Student: A histidine near the target's N terminus has binder side chains gathered all around it. The target is a histidine triad (HIT) family protein from Actinomycetes, with this sequence: MRLHCPFCRIVAGREPARVVHRTARTTAFLPLRPATPGHTLVVPNTHVPDFFAVEPALAATLTRAVLEVATAVRAALDPAGMNIVSSAGKAASQSVYHLHTHVVPRWAADRMGAIWPPPEETDDRTQDEIAERIRAATLTAPPTSR

The starting minibinder has 82 residues: MSKLDEIDENADIKKAEVFGIKDENGEFQIYLILLYEENGKKYVGVFKWDDDKNDYVFIDSYEAEEFEDIVKKYRKKSVIYQ

The predicted pose of the binder on its target:
């Protein structure tokens, strides 16, 4: 718990928010300035700065909470699609360093627009090298099945 | 111990808001604005995220009465949902 963190304050009940779902380990609430109608944030109740700092059991619990919230948002608002987004680091536009997952309902002409750049051709050799580097890194990573 | 750590530890934080703003060079900058009480007196503290320190650094202070005006100025420039 870090009391200068706005999301820690919401979790603790020290800051008003439109809370839509709460469990022992997770809290979901609407942002003050949503990207689309029904945009919802799902956070762990503990202060974890980003996805890479989360322990596997909490990551699994958070993922289940995101699914529950996303399902409820879909049922309530009937969007044409949905984005589930977690950003880590400034380059990914993270501005609150308390881990949060965005549930973002989508419609064809919504304000958010496309999240992907125009596609570009890429070289097969480059892609093969990148894939091999990633495979090698996964062999040294701890197992996540539990 | 940073100024923010001292405030977390010793002060009563009344309000905390975070904003992301593009600076004049187009780079994304992150600001934390606190209204806090310490030794019976209220302050507004403005902090900026420092990538090298992986933490907030104190950059400005204001009178407690200015909190809402300061927040409005930052909010007007900020990106949504942060």
């Amino acid at each position: 718990m870090r009391l200068h963190c706005p999301f820690c304050r919401i979790v603790a009940g020290r800051e008003p928010a439109r809370v839509v779902h709460r469990t022992a380990r997770t809290t979901a609430f609407l942002p003050l300035r949503p990207a689309t109608p029904g945009h919802t944030l799902v956070v762990p109740n503990t202060h974890v700065p980003d996805f890479f700092a989360v322990e596997p059991a909490l990551a699994a619990t958070l993922t289940r909470a995101v699914l529950e919230v996303a399902t409820a948002v879909r049922a309530a608002l009937d969007p044409a699609g949905m984005n589930i987004v977690s950003s880590a680091g400034k380059a990914a536009s993270q501005s609150v360093y308390h881990l949060h997952t965005h549930v973002v309902p989508r419609w064809a002409a919504d304000r958010m627009g496309a999240i992907w750049p125009p596609p570009e051709e890429t070289d097969d050799r480059t892609q093969d090298e990148i894939a091999e580097r990633i495979r090698a890194a996964t062999l040294t990573a701890p197992p996540t099945s539990r | 111990m940073s100024k923010l750590d001292e405030i977390d530890e010793n002060a009563d934080i009344k309000k905390a808001e975070v904003f992301g703003i593009k600076d004049e060079n187009g780079e994304f900058q992150i600001y934390l604005i606190l209204l806090y009480e310490e030794n019976g007196k209220k302050y507004v503290g403005v902090f900026k995220w420092d990538d090298d320190k992986n933490d907030y650094v104190f950059i400005d202070s204001y009178e407690a009465e200015e909190f809402e005006d300061i927040v409005k100025k930052y909010r007007k420039k900020s990106v949504i949902y942060q």

What surrounds that histidine?

Tutor: Target H4 meets binder L4 and D8 from the first helix, I13 and A16 from the first strand, and L32 and L34 from the second. All structures and binding effects here are predicted, not measured.

Student: What does the mutation F28->L do? This second-strand phenylalanine lies against target K90, S93 and S95, and its backbone hydrogen-bonds to K90.

Tutor: It is predicted to be neutral, so the start remains the running best. Leucine keeps the backbone bond and the S93 contact, which suggests the ring's extra packing is dispensable here.

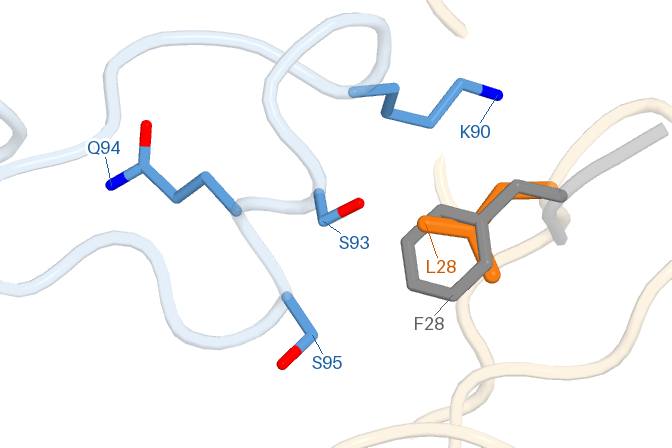
F28->L beside target K90, S93, Q94 and S95, with the old side chain gray, the new one orange and target residues blue. These views use one predicted model apiece and draw its polar contacts as dashes; the discussion ignores those that don't recur across predictions.

Student: And R75->K, in the second helix, where the backbone hydrogen-bonds to target R33?

Tutor: Predicted binding is essentially unchanged, and arginine stays. Lysine makes no lasting target contact, so that bond probably contributes little in this design.

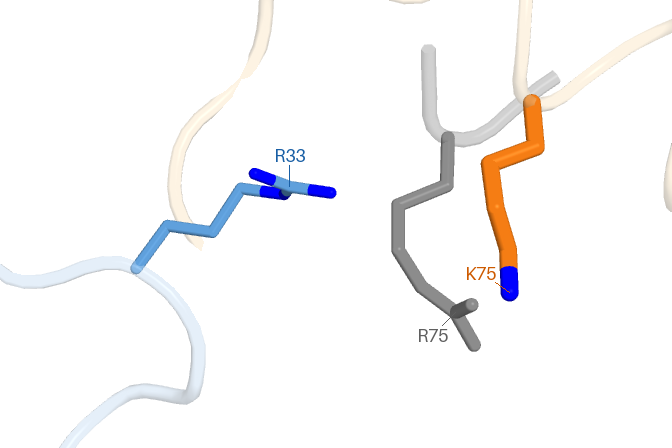
R75->K beside target R33.

Student: What about D8->S + K14->W + I30->L + I80->E? D8 forms a salt bridge to target R2 and hydrogen-bonds to H4, K14's backbone bonds to target R9, I30 contacts target K90, S95 and Y97, and I80 grazes target R33.

Tutor: This mutant is a far poorer predicted binder. It has no reliable placement on the target, so contacts cannot tell us which mutation is responsible.

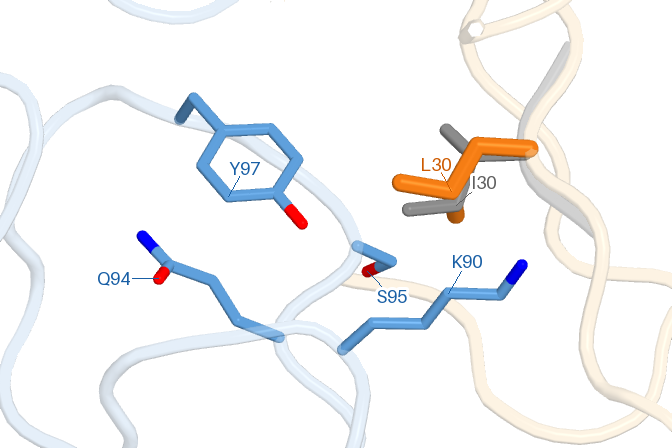
I30->L among target K90, Q94, S95 and Y97.

Student: What if I80->D alone replaces that loop isoleucine brushing target R33?

Tutor: That is predicted to strengthen binding greatly, and it becomes the running best. Aspartate rests against target S95 and hydrogen-bonds to it. A short polar side chain plausibly suits the serine better than a hydrocarbon with little to cover.

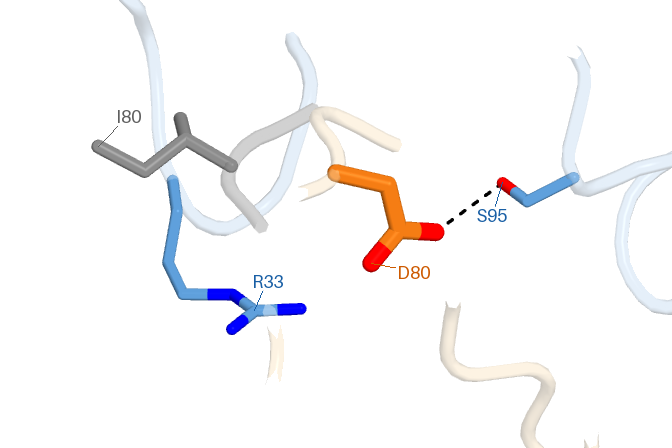
I80->D with target R33 and S95, the old binder overlaid on the new pose.

Student: From there, how does V18->T + F28->L + K53->E + D80->Q fare? V18 touches target P6, S95 and V96, F28 covers target K90, S93 and S95, D80 bonds to S95, and K53 has no stable target partner.

Tutor: It is predicted to bind more weakly. T18 keeps only P6, L28 loses S95, and Q80 touches S95 without a hydrogen bond. A looser hold around that serine may explain it, though no single mutation is isolated.

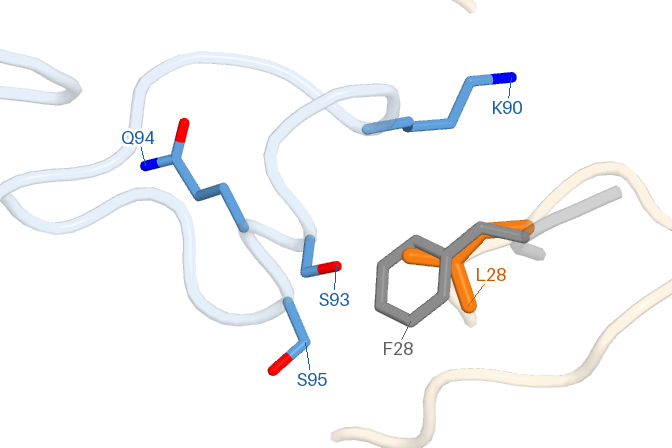
F28->L near target K90, S93, Q94 and S95.

Student: And L4->F, where the helix leucine leans on target H4?

Tutor: The mutation is predicted to impair binding. Phenylalanine finds no steady contact, and binder D8 loses its packing and hydrogen bonds with H4, although binder F28 gains target Q94. The bulky ring may unsettle how the helix meets the histidine.

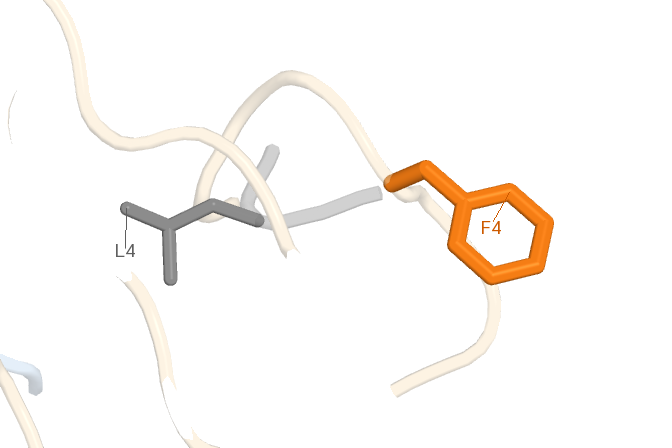
L4->F, with the old binder overlaid on the new pose and no target residue near enough to draw.

Student: Consider D8->S + A16->I + F28->V + Q82->Y. D8 and A16 meet target H4, and F28 the target's K90 loop. Terminal Q82 touches target F7 and V96 and pairs backbones with target L32.

Tutor: Together they make a poorer predicted binder. Y82 adds target P31, L41 and H100, and I16 adds target P6, but S8 and V28 hardly reach their partners. The losses at H4 and K90 seem to outweigh the new packing.

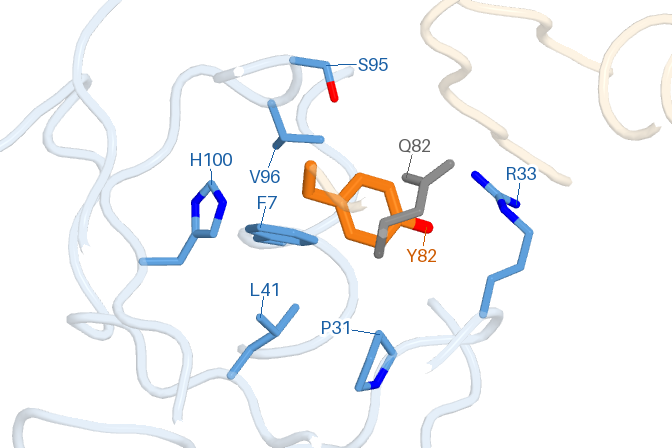
Q82->Y with target F7, P31, R33, L41, S95, V96 and H100, the old binder overlaid on the new pose.

Student: What of D8->L + I13->Q + F28->K + S78->L? D8 bonds to target H4, I13 lies on target L3 and H4, F28 covers target K90, and S78 bonds to target R33.

Tutor: The set is predicted to be strongly deleterious, with no dependable bound structure. Placing a lysine beside target K90 could cause repulsion, but that is conjecture.

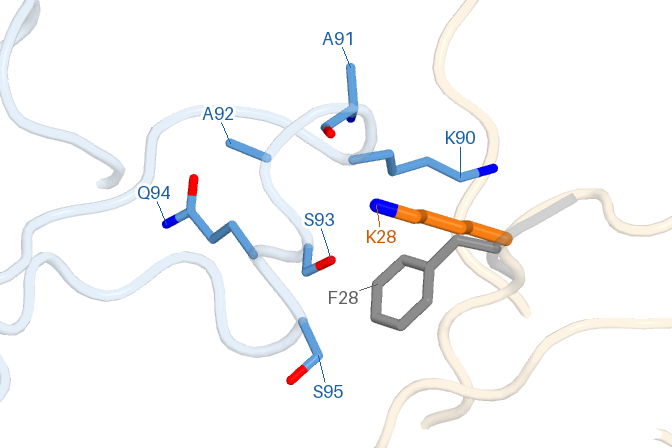
F28->K with target K90, A91, A92, S93, Q94 and S95, the mutant overlaid on the earlier design's pose.

Student: And L4->H + K15->M + F28->M + D80->I? In order, the old residues touch target H4, skim R9, cover the K90 loop and bond to S95.

Tutor: It is predicted to bind far more weakly, and its contacts are uncertain. It reverses the favorable aspartate mutation, which probably accounts for some of the drop.

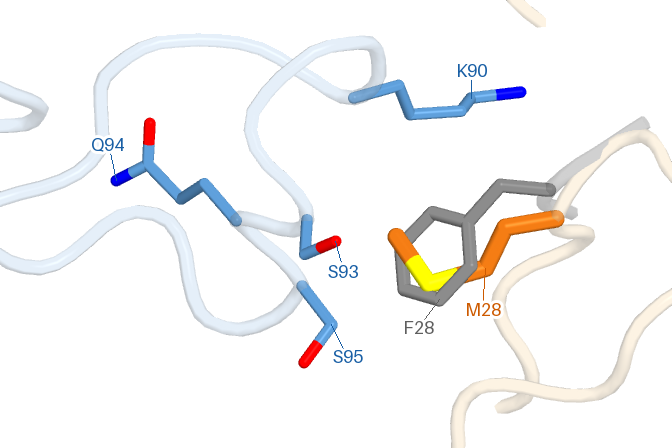
F28->M beside target K90, S93, Q94 and S95.

Student: How about D8->L + F28->L + L34->I + D80->Q? D8 and L34 meet target H4, while F28 and D80 share target S95.

Tutor: These are predicted to weaken binding. L8 still touches H4 but has no polar group to bond with it, and I34 loses contact. L28 keeps only packing on target K90 and S93, and Q80 shifts to target A35. Both the H4 and S95 patches appear less well held.

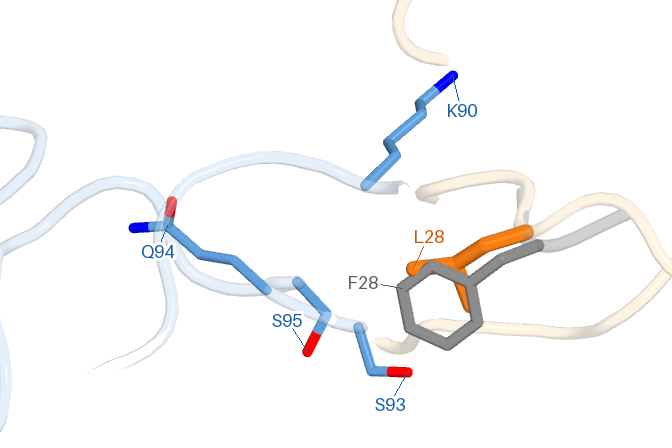
F28->L with target K90, S93, Q94 and S95.

Student: What happens with L4->V + I70->V + Y81->P + Q82->W? L4 touches target H4, I70 has no regular target contact, Y81 lies on target P34, A35 and H39, and Q82 on target F7 and V96.

Tutor: This mutant is predicted to bind more tightly and becomes the running best. V4 keeps H4, and V70 remains out of contact. P81 sits against target P31 and H39, with backbone hydrogen bonds to the backbone of target L32 and R33. W82 spans target F7, L41, V96 and H100. Proline may stiffen the tail while tryptophan fills a largely hydrophobic pocket, but the credit belongs to the set.

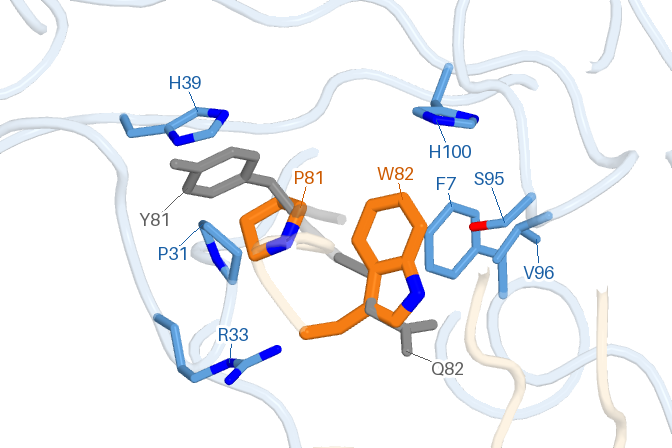
Q82->W + Y81->P among target F7, P31, R33, H39, S95, V96 and H100.

Student: On that design, what about D8->E + F28->L + D80->Q + P81->Y? D8 bonds to target H4, F28 covers the target's K90 loop, D80 bonds to target R33 and S95, and P81 pairs with the target backbone.

Tutor: The combination is predicted to be deleterious. E8 still bonds to H4, but L28 loses its backbone bond to K90, Q80 merely touches S95, and Y81 merely touches R33. The tail's lost hydrogen bonds are a plausible cause.

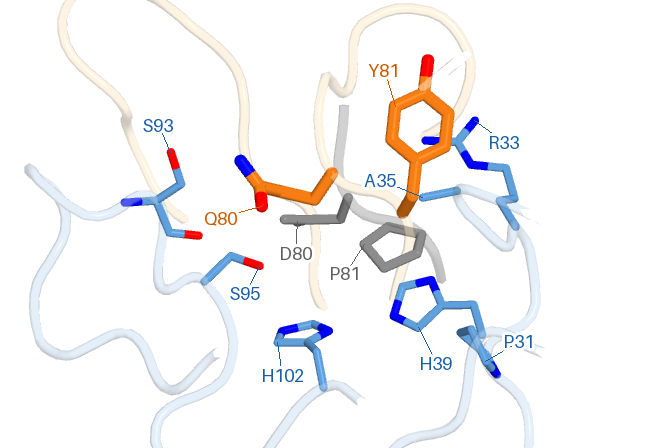
P81->Y + D80->Q with target P31, R33, A35, H39, S93, S95 and H102.

Student: And D8->Y + I13->H + L32->T + W49->I? Binder D8, I13 and L32 all contact target H4, and W49, in the third strand, rests on target Y97.

Tutor: They are predicted to impair binding severely. No trustworthy bound arrangement emerges, so disruption around H4 is only a guess at the reason.

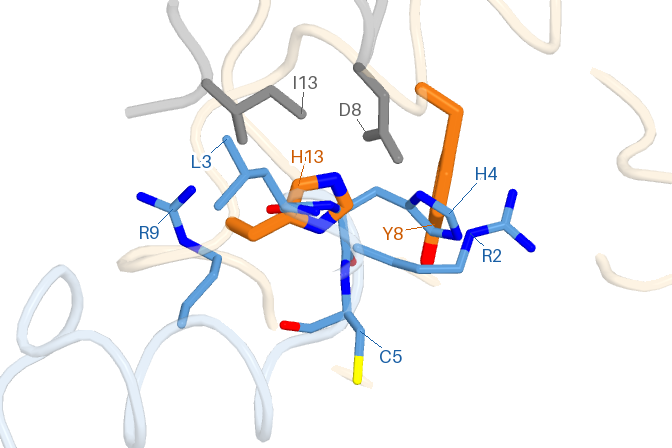
I13->H + D8->Y with target R2, L3, H4, C5 and R9, the mutant overlaid on the earlier design's pose.

Student: How does V18->S + F28->Y + I30->L + P81->I do? V18, F28 and I30 converge on target S95, and P81 meets target P31 and H39.

Tutor: It is a much poorer predicted binder, too uncertainly placed to read contacts from. I30->L also appears in an earlier mutant with a large predicted loss, but never alone, so its role is unresolved.

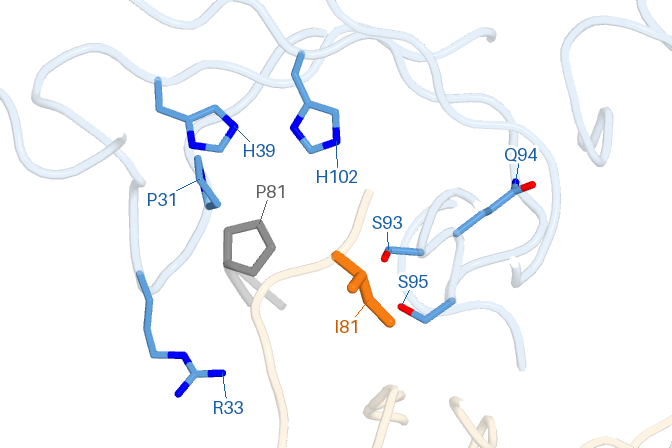
P81->I with target P31, R33, H39, S93, Q94, S95 and H102, the mutant overlaid on the earlier design's pose.

Student: What about I13->F alone? The isoleucine nestles against target L3, H4 and R9, with a backbone bond to R9.

Tutor: It is predicted to weaken binding sharply. Phenylalanine keeps L3, H4 and the bond, but stops packing against R9. Farther away, binder V18 leaves target S95 and binder R75 leaves target L32, while other contacts form, including binder Y56 with target H4. The ring may shift the binder's seating, though these modest changes do not fully explain so large a drop.

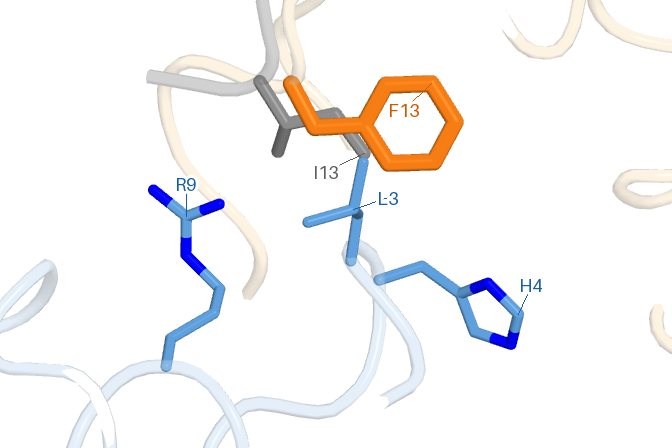
I13->F beside target L3, H4 and R9.

Student: And A16->G, at the strand alanine touching target H4?

Tutor: The mutant is predicted to bind much more weakly. Glycine loses H4 and only skims target P6, R9 and E15, and contacts around target R33 rearrange. The methyl group likely helps seat the histidine, and glycine may also loosen the strand.

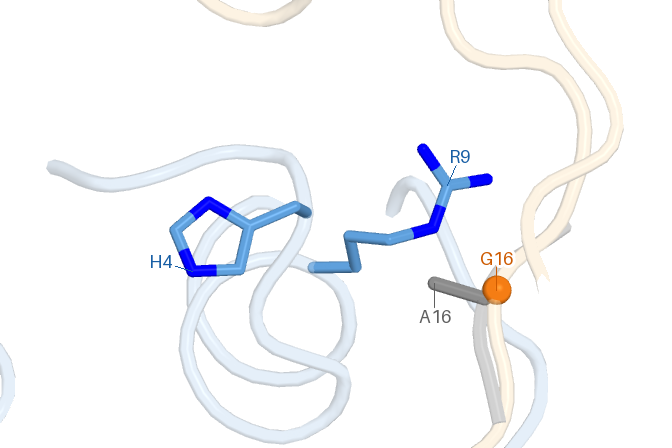
A16->G beside target H4 and R9.

Student: What of V18->N + Q29->D + I30->W + D80->T? V18 and I30 flank target S95, D80 bonds to it, and Q29 just reaches target K90.

Tutor: This is predicted to be highly deleterious. Without a credible bound structure the cause stays open, though burying a polar asparagine or crowding in a tryptophan could be costly.

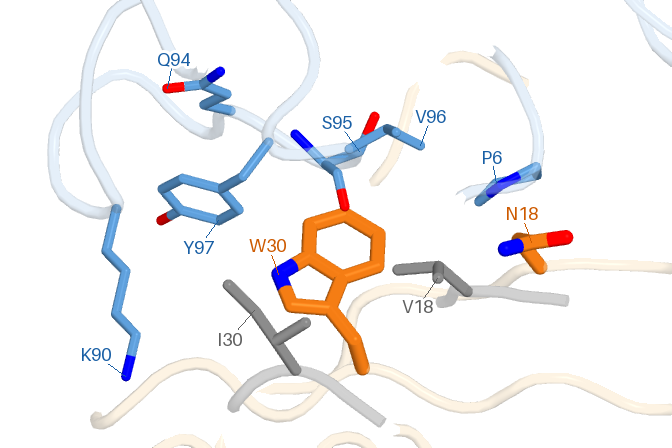
I30->W + V18->N among target P6, K90, Q94, S95, V96 and Y97.

Student: Which design comes out best overall?

Tutor: The one carrying I80->D and then L4->V + I70->V + Y81->P + Q82->W, a far better predicted binder than the start: MSKVDEIDENADIKKAEVFGIKDENGEFQIYLILLYEENGKKYVGVFKWDDDKNDYVFIDSYEAEEFEDVVKKYRKKSVDPW

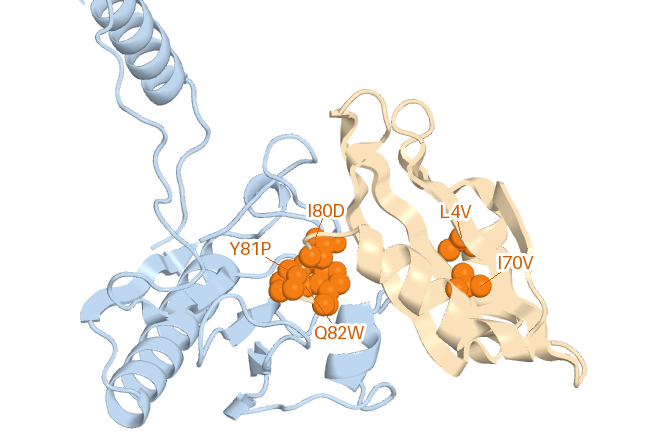
The final complex, with the target pale blue, the binder pale orange and side chains that differ from the start as orange spheres.

Student: So what does this target want from a binder?

Tutor: The predictions favor a close fit around target H4: a hydrogen-bonding aspartate at binder position 8, an aliphatic residue at 4, isoleucine at 13 and alanine at 16, backed by binder L32 and L34. They disfavor phenylalanine at 4 or 13 and glycine at 16, each on the evidence of a single mutation.

Along the target loop from K90 to Y97, the best design uses hydrophobic V18, F28, I30 and W49, with leucine tolerated at 28 in the starting design. The clearest predicted gain is aspartate at binder position 80, bonding to target S95. Beyond it, the predictions favor the set containing P81, paired with the target backbone, and W82, lodged among target F7, L41, V96 and H100. Binder positions 8, 18, 30, 49, 81 and 82 change only in combinations, so their individual preferences are less certain.